A nanobody against a bacterial CBS domain protein

An isoleucine on one of the target's helices sat in the middle of this site, with a valine nearby and charged and polar side chains around it. The target was a CBS domain-containing protein from bacteria, possibly one domain of a longer chain, and the binder was a nanobody of 112 residues. All the structures and binding outcomes here were computed, and none was measured.

Target sequence: MKTIKQLLKTKSSQIFSVPASTSVLDALHVMMEKNISALLIMESGQLLGIFTERDYARKIILQGKSSADTFLAEVMTGQPITISPDDHIEVCMEIMTNKHIRHLPVVNETGVIGMVSIGDVVKFIIEDQKLTISQLESYISS

Starting binder sequence: EVQLVESGGGLVQAGGSLRLSCVASGITIIDHPLAWYRQPPGNERDWVATILDDKTFYADSVKGRFTVSRDNAKNTLYLQMNSLEPEDTATYYCWDYNAGIWGQGTLVTVSS

Predicted starting complex, target first:
């Protein structure tokens, strides 16, 4: 049975975050430079929110706001839904689909230890299924 | 204040049943993903079950024996535990994925 902890081992452990006082424009530059579609908002080790490319489209562009004059504190998703490293992948996937969200911070007793995207989940499931198919094919061919 | 309070724990003999309750106050849990976790003595907290709307998910060790459910009118999460085994001995906690809070826990002891 596959857990979020196991998924996190297959990806970079780097966590990218900015303070809530960061402008949307500066946040977008960070997201572009790091090639990420979601950015954590943190201050003093505390998770305050999450900002995604989807938030940009809905809360800035479609609202006619200026990225330079809008700050993350105004548009971020505060108190985001989080998951535990001990949760199973299928639970994570169901939360994402049911709540229509594509990114979930992973938290434990020490704080934020990672983030999981729907792409991470799909990739992990596909690679796990490929391993299973290969093992079954080897058995059948032996 | 916002809190989750578990109850229904106690001492039970192997093969017995218990029903745990988790009552939420200060928040409404109707649309929240909710879970039960347990912490066996001297061990890390383990996932037991999750309920998300009408869907339920269980750890392999409890499938077929435990049932998670909710009563939205009472703002309460339940865990029905049947065919209890000594390995089920633990402190049981409820967790709200949305509110990011744990309950205080309720101790279940299963004697052989």
């Amino acid at each position: 049975m596959k857990t979020i902890k196991q998924l996190l081992k297959t990806k970079s452990s780097q966590i990218f975050s900015v303070p809530a006082s960061t402008s949307v424009l500066d946040a977008l530059h960070v997201m572009m430079e790091k090639n990420i579609s979601a950015l954590l908002i943190m201050e003093s080790g505390q998770l305050l929110g999450i900002f995604t490319e989807r938030d940009y489209a809905r809360k800035i562009i479609l609202q006619g706001k200026s990225s330079a004059d809008t700050f993350l504190a105004e548009v971020m998703t505060g108190q985001p839904i989080t998951i535990s490293p001990d949760d199973h992948i299928e639970v994570c996937m169901e939360i994402m689909t049911n709540k229509h969200i594509r990114h979930l911070p992973v938290v434990n007793e020490t704080g934020v230890i990672g983030m999981v995207s729907i792409g991470d989940v799909v990739k992990f499931i596909i690679e796990d299924q490929k391993l299973t198919i290969s093992q079954l094919e080897s058995y059948i061919s032996s | 204040e916002v809190q989750l309070v578990e109850s229904g724990g106690g001492l039970v003999q192997a093969g017995g049943s218990l029903r745990l309750s988790c009552v939420a106050s200060g928040i409404t849990i109707i649309d929240h993903p909710l879970a039960w976790y347990r912490q066996p003595p001297g061990n890390e907290r383990d996932w037991v079950a999750t309920i998300l709307d009408d869907k339920t998910f269980y750890a392999d060790s409890v499938k077929g024996r435990f049932t998670v459910s909710r009563d939205n009118a009472k703002n309460t999460l339940y865990l029905q535990m049947n065919s209890l085994e000594p390995e089920d001995t633990a402190t049981y906690y409820c967790w709200d994925y949305n509110a990011g809070i744990w309950g205080q826990g309720t101790l279940v002891t299963v004697s052989s």

Residues are numbered sequentially along each chain, without an antibody numbering scheme. The isoleucine was the target's Ile95, which shared its helix with Glu90, Val91, Glu94, Asn98 and Lys99. Beside them ran a loop stretch, from Gln79 to His88. The binder approached with its three variable loops, CDR1 to CDR3, and part of its framework. Each step altered the best design so far, called the template, and was compared with it.

The first step changed the binder's Asp31 to Glu, in CDR1. Asp31 had a hydrogen bond from its backbone to the target's Lys99. The variant came out about level in the prediction and was not kept. Glu31 made the same bond, and the binder's Trp95 picked up a contact with the target's Val107. A bond made through the backbone probably cared little about side-chain length.

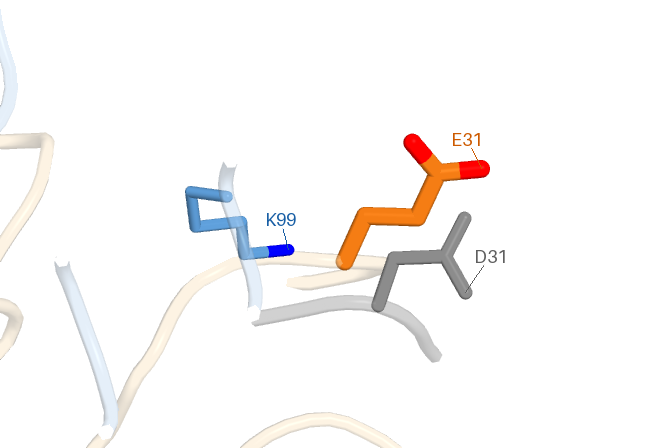
Asp31 to Glu beside the target's Lys99, with the old side chain in gray, the new one in orange and target residues in blue. Only one of the repeated predictions is pictured each time, with dashes for its possible hydrogen bonds; a bond that most other predictions lack is treated as absent in the text.

Next came Leu52 to Ala, in CDR2. The binder's leucine lay against Glu94, Ile95 and Asn98 on the target's helix. This design came out far behind in the prediction, and the template stayed. The variant could not be placed reliably on the target, so there were no new contacts to read. Alanine's lone methyl group was presumably too short to cover the greasy surface of Ile95.

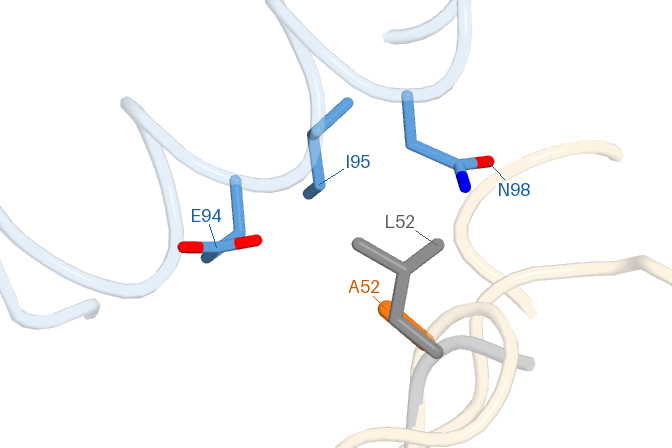
Leu52 to Ala, laid onto the earlier pose, with the target's Glu94, Ile95 and Asn98.

One step combined Leu52 to Ser, Asp53 to Leu and Tyr97 to Leu. Besides the helix contacts of Leu52, this involved a hydrogen bond from the binder's Asp53 to the target's Asn98. Tyr97, in CDR3, touched the target's Ile83 and Ile95 and hydrogen-bonded to Asp87. The prediction put the trio far behind, with no trustworthy binding position, and it was dropped. The small serine may have repeated alanine's problem, but the loss could not be assigned to any one change.

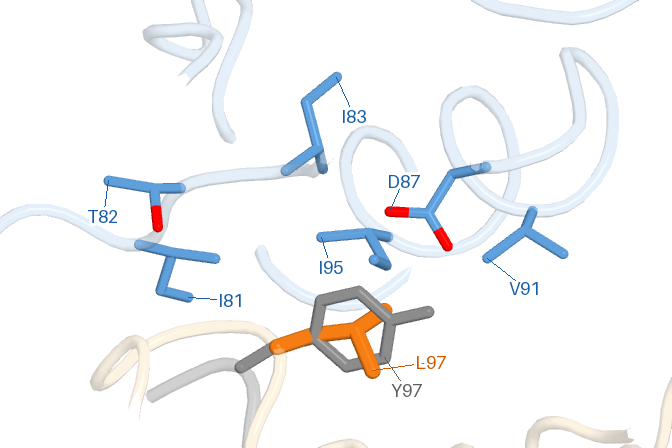
Tyr97 to Leu, laid onto the earlier pose, near the target's Ile83, Asp87 and Ile95.

Further along CDR3, Gly100 was changed to Pro. The glycine had made no lasting contact with the target. The variant came out ahead in the prediction and became the template. Pro100 rested on Val107, in a target strand, while the binder's Tyr37 gained a contact with Ser84 and its Trp102 one with Glu109. Proline offers a small nonpolar ring and restricts the backbone, so it may have both covered the valine and steadied the loop.

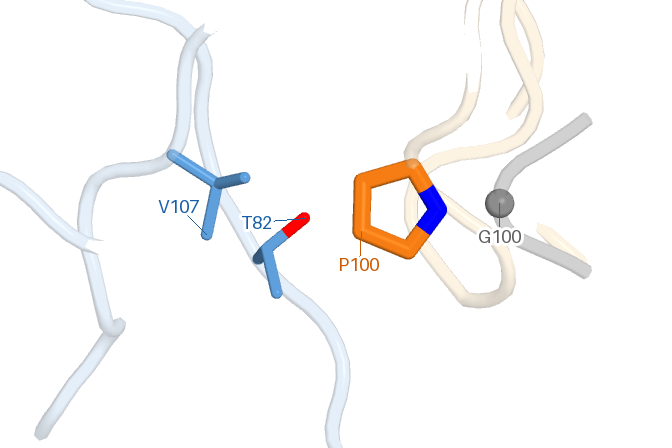
Gly100 to Pro, with the target's Thr82 and Val107.

The following step changed Leu52 to Phe, at the binder position facing the target's Glu94, Ile95 and Asn98. In the prediction it came out far behind, and leucine stayed. No dependable arrangement of the complex emerged. Phenylalanine is hydrophobic too, so greasiness alone was evidently not enough. Together with the alanine result, this suggested a space that suited a medium-sized side chain and had no room for a broad ring.

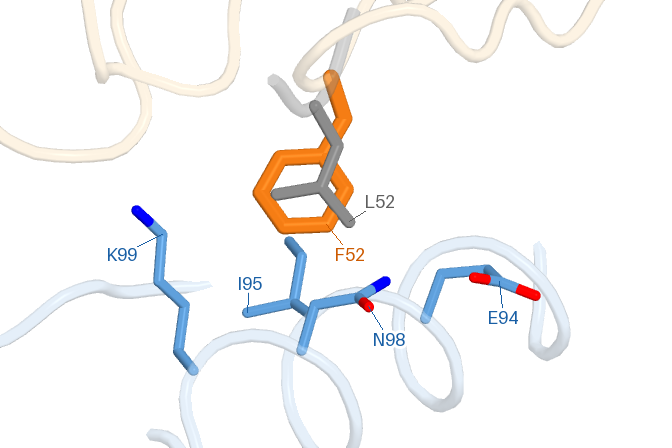
Leu52 to Phe, with the target's Glu94, Ile95, Asn98 and Lys99.

Then the binder's Pro100, which sat on the target's Val107, was changed to Gln. This came out behind in the prediction, so proline remained. Gln100 touched the target's Thr82 instead. The binder's Lys55 gained contact with Glu94, but its Tyr37 lost Asp86 and its Trp102 lost Glu109. A flexible polar side chain probably neither matched the valine nor held the loop as proline had.

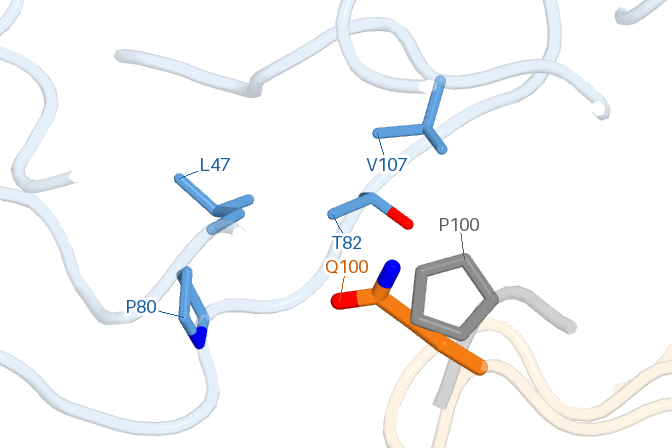
Pro100 to Gln, near the target's Thr82 and Val107.

Asp31 to Asn, Leu52 to Ile and Tyr97 to His were made together. In the template, Asp31 bonded through its backbone to the target's Lys99, and Leu52 met Glu94, Ile95 and Asn98. Tyr97 had backbone hydrogen bonds to the target's Thr82, touched Ile83 and Ile95, and bonded to Asp87. The combination came out ahead in the prediction, and all three changes were carried forward.

Asn31 and Ile52 kept their predecessors' contacts, and the binder's Lys55 now lay against Glu94. His97 gave up Asp87 but held on to both isoleucines and the backbone bonds, adding a hydrogen bond to the backbone of Thr82. A smaller ring with polar nitrogens may suit a spot where nonpolar side chains border exposed backbone, though none of the three changes could be credited individually.

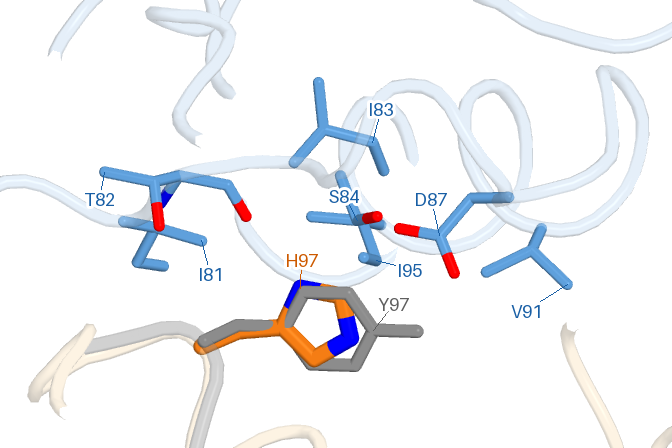
Tyr97 to His, among the target's Thr82, Ile83, Asp87 and Ile95.

His97 to Met followed, replacing the binder ring that bonded to the target's Thr82 and touched Ile83 and Ile95. The prediction placed this variant behind, and histidine stayed. Met97 retained the bonds from its own backbone and the Ile95 contact, but lost Ile83 and the added bond to Thr82. The binder's Pro33 also shifted from Ile95 to Ile81. Methionine has no side-chain hydrogen-bond donor and no flat face, and either lack could explain the loss.

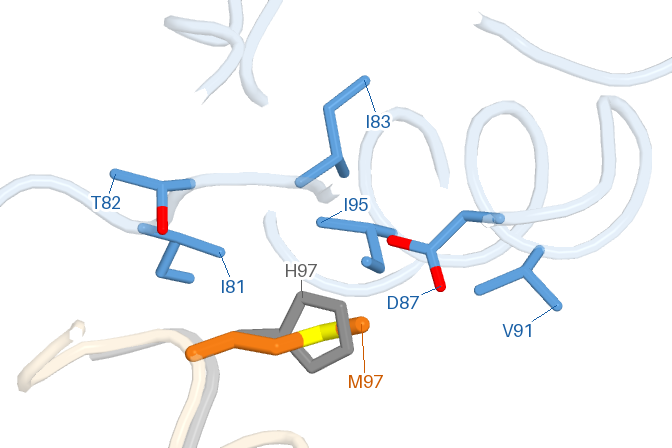
His97 to Met, with the target's Thr82, Ile83 and Ile95.

The next step joined Pro33 to Leu with two reversions, Ile52 to Leu and His97 to Tyr. The binder's Pro33, in CDR1, lay against the target's Ile95 and Lys99. Ile52 covered Glu94, Ile95 and Asn98, while His97 engaged Thr82, Ile83 and Ile95. The design came out far behind in the prediction and was discarded, with its position on the target left uncertain. Since Leu52 and Tyr97 had been compatible with a modelled complex before, suspicion fell on Leu33, but this step did not isolate it.

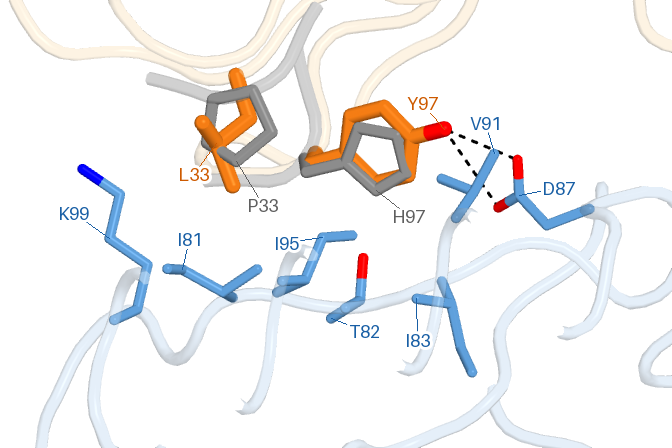
His97 to Tyr and Pro33 to Leu, near the target's Thr82, Ile95 and Lys99.

Pro33 to Ser then altered only the binder residue resting on the target's Ile95 and Lys99. Far behind was where it came out in the prediction, and it was not kept. Ser33 still touched Ile95 but no longer Lys99, and the binder's Tyr37 lost Ser84. Serine probably offered less nonpolar surface and left CDR1 looser.

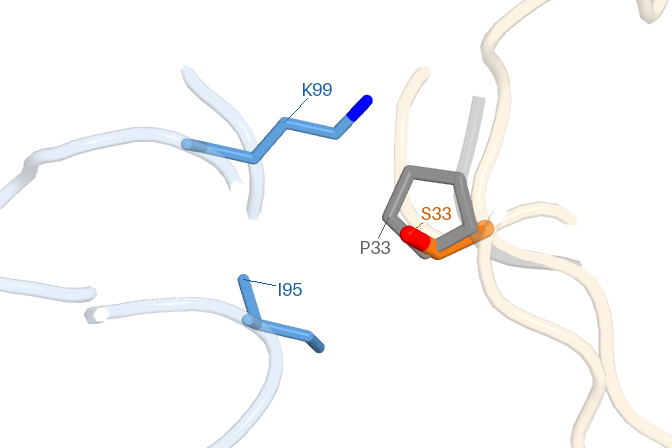
Pro33 to Ser, with the target's Ile95 and Lys99.

Pro33 to Leu was also tried alone, against the same Ile95 and Lys99 of the target. It came out far behind in the prediction, leaving the template unchanged. Leu33 kept both contacts and reached Ile81, and the binder's Lys55 gained a hydrogen bond to Asn98. However, Asn31 lost its bond to the target's Lys99, Asp53 its bond to Asn98, and Tyr37 its contact with Ser84. With both a small polar and a larger nonpolar replacement faring badly, proline's compact shape and backbone constraint seemed to be what mattered.

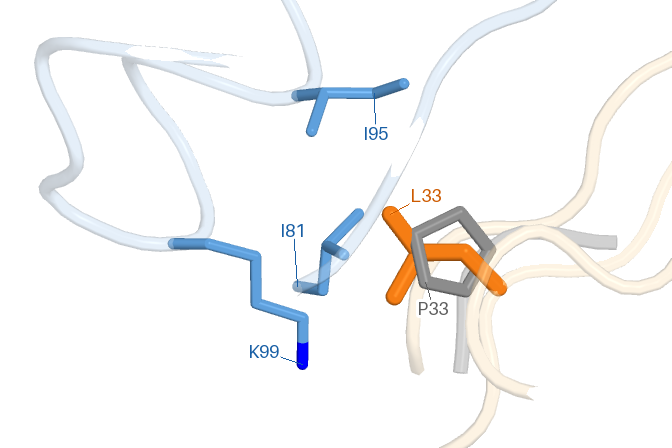
Pro33 to Leu, with the target's Ile81, Ile95 and Lys99.

Another step made Pro33 to Val, Ile52 to Leu and His97 to Tyr. The old binder residues all touched the target's Ile95, with Pro33 also on Lys99, Ile52 on Glu94 and Asn98, and His97 on Thr82 and Ile83. This set came out far behind in the prediction and was set aside. Val33 touched only Ile95, Leu52 traded Glu94 for Lys99, and Tyr97 reached Asp87 and Val91 while lacking histidine's added bond to Thr82. The binder's Asn31 and Asp53 again lost their hydrogen bonds. The resemblance to Leu33 pointed toward the missing proline, although the reversions may have contributed.

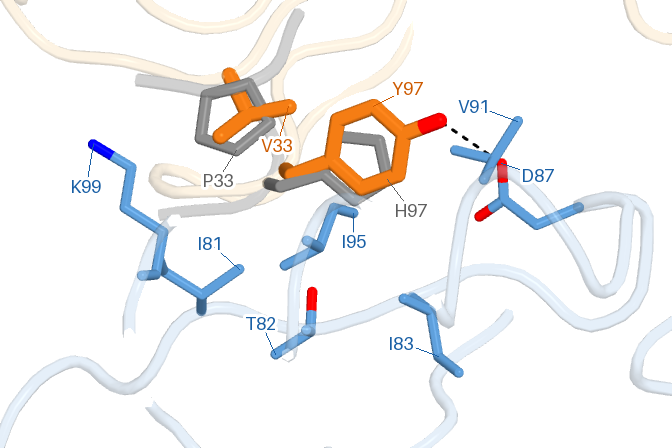
His97 to Tyr and Pro33 to Val, near the target's Asp87, Val91, Ile95 and Lys99.

In CDR2, Phe57 was changed to Leu. The binder's ring had spread over Glu90, Val91 and Glu94 of the target's helix. Leucine came out ahead in the prediction, giving a new template. It kept Val91 and Glu94 but let go of Glu90. Elsewhere the binder's Pro33 gained Ile81, and its Asp53 lost the hydrogen bond to Asn98. These contacts did not clearly explain the gain, though a smaller side chain may have fitted more easily over the valine between the glutamates.

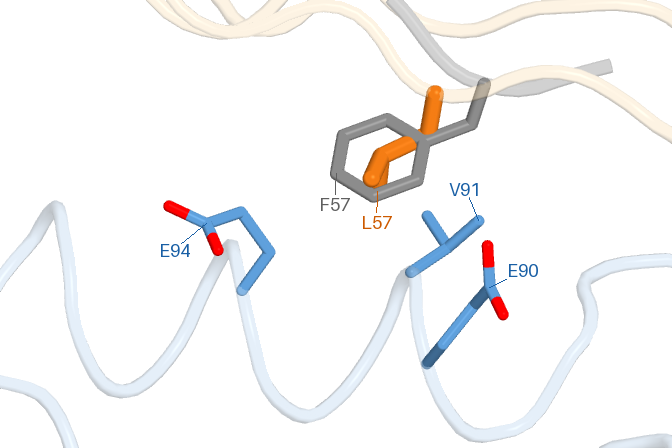
Phe57 to Leu, with the target's Glu90, Val91 and Glu94.

Ile52 to Leu, His97 to Tyr and Pro100 to Gly together restored three starting residues. In the template, Ile52 met the target's Glu94, Ile95 and Asn98, His97 met Thr82, Ile83 and Ile95, and Pro100 met Val107. The prediction left this variant far behind, and the template stood. Leu52 made the same contacts, Tyr97 exchanged the added Thr82 bond for Asp87 and Val91, and Gly100 only grazed Thr82 and Val107. The binder's Pro33 lost Ile95, and its Tyr37 lost Ser84 and Asp87. Removing Pro100 likely explained part of the fall, given its earlier benefit as a single change.

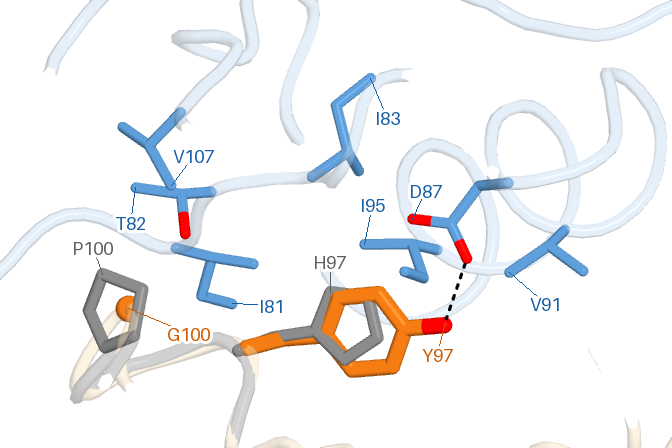
His97 to Tyr and Pro100 to Gly, near the target's Thr82, Asp87 and Val107.

Asn98 to His changed a binder residue in CDR3 that hydrogen-bonded to the backbone of the target's Gln79 and touched Ile81. The two designs came out roughly even in the prediction, so asparagine stayed. His98 preserved both interactions, although the binder's Pro33 lost Ile81. Either side chain can donate a hydrogen bond, which probably made them interchangeable here.

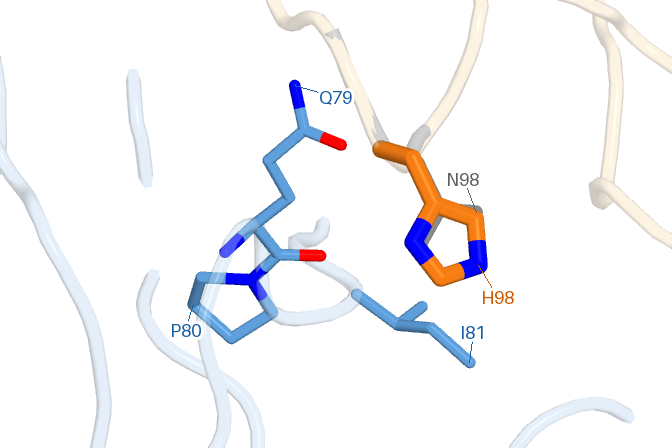
The binder's Asn98 to His, with the target's Gln79, Pro80 and Ile81.

Leu57 to Ile altered the branching of the binder side chain on the target's Val91 and Glu94. It came out neither ahead nor behind to any clear degree in the prediction, and leucine was retained. Ile57 touched the same residues, suggesting that size and nonpolar character counted for more than exact shape.

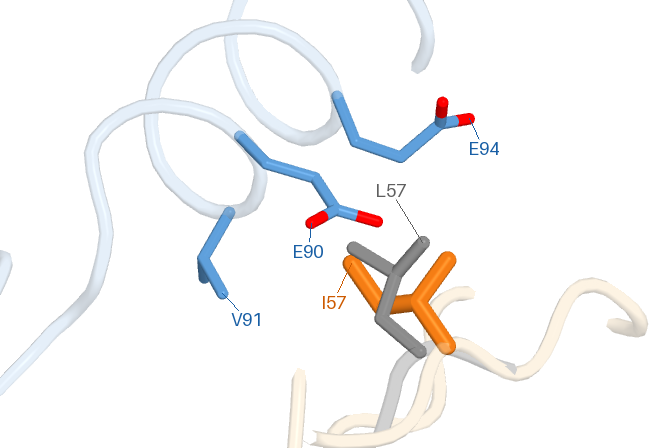
Leu57 to Ile, with the target's Glu90, Val91 and Glu94.

Asp53 to Asn removed a charge from CDR2, where the binder's aspartate now formed a salt bridge with the target's Lys99. The prediction had the variant about level with the template, and it was not adopted. Asn53 hydrogen-bonded to the target's Asn98 and Lys99, which may have made up for the lost charge pairing.

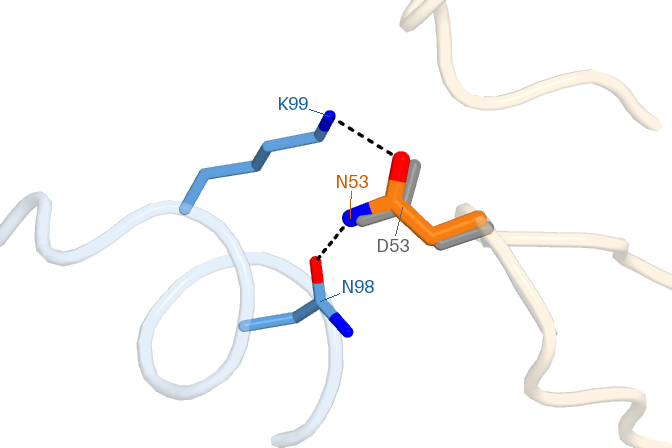
Asp53 to Asn, with the target's Asn98 and Lys99.

The best design overall carried Asp31 to Asn, Leu52 to Ile, Phe57 to Leu, Tyr97 to His and Gly100 to Pro. It came out far ahead of the starting binder in the prediction, with a confidently modelled interface.

Final binder sequence: EVQLVESGGGLVQAGGSLRLSCVASGITIINHPLAWYRQPPGNERDWVATIIDDKTLYADSVKGRFTVSRDNAKNTLYLQMNSLEPEDTATYYCWDHNAPIWGQGTLVTVSS

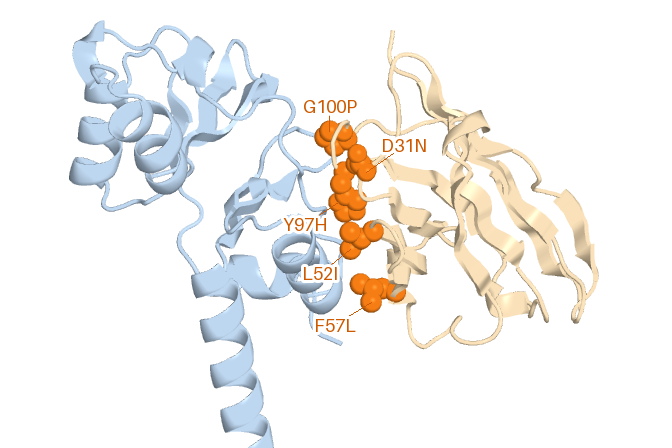
The final complex, with the target in pale blue, the binder in pale orange and the side chains that differ from the start as orange spheres.

For this target, the predictions favored close-fitting cover of Ile95 and Val91. On the binder, that meant proline at position 33, a medium-sized branched hydrophobic residue at 52, and leucine or isoleucine at 57. At 97 they favored histidine, able to touch the target's Ile83 and Ile95 while bonding to the backbone of Thr82, though its advantage over tyrosine was never isolated. At 100 they favored proline against Val107. Binder positions 31, 53 and 98 tolerated the similar polar residues tried, which kept hydrogen bonds to the target. The framework supplied further modelled contacts that no step tested: Tyr37 with the target's Asp87, Trp47 with His88 and Val91, and salt bridges from Glu44 to Lys5 and from Arg45 to Glu109. The changes to avoid, by these predictions, were replacing either proline, putting a very small or aromatic residue at 52, and exchanging His97 for methionine.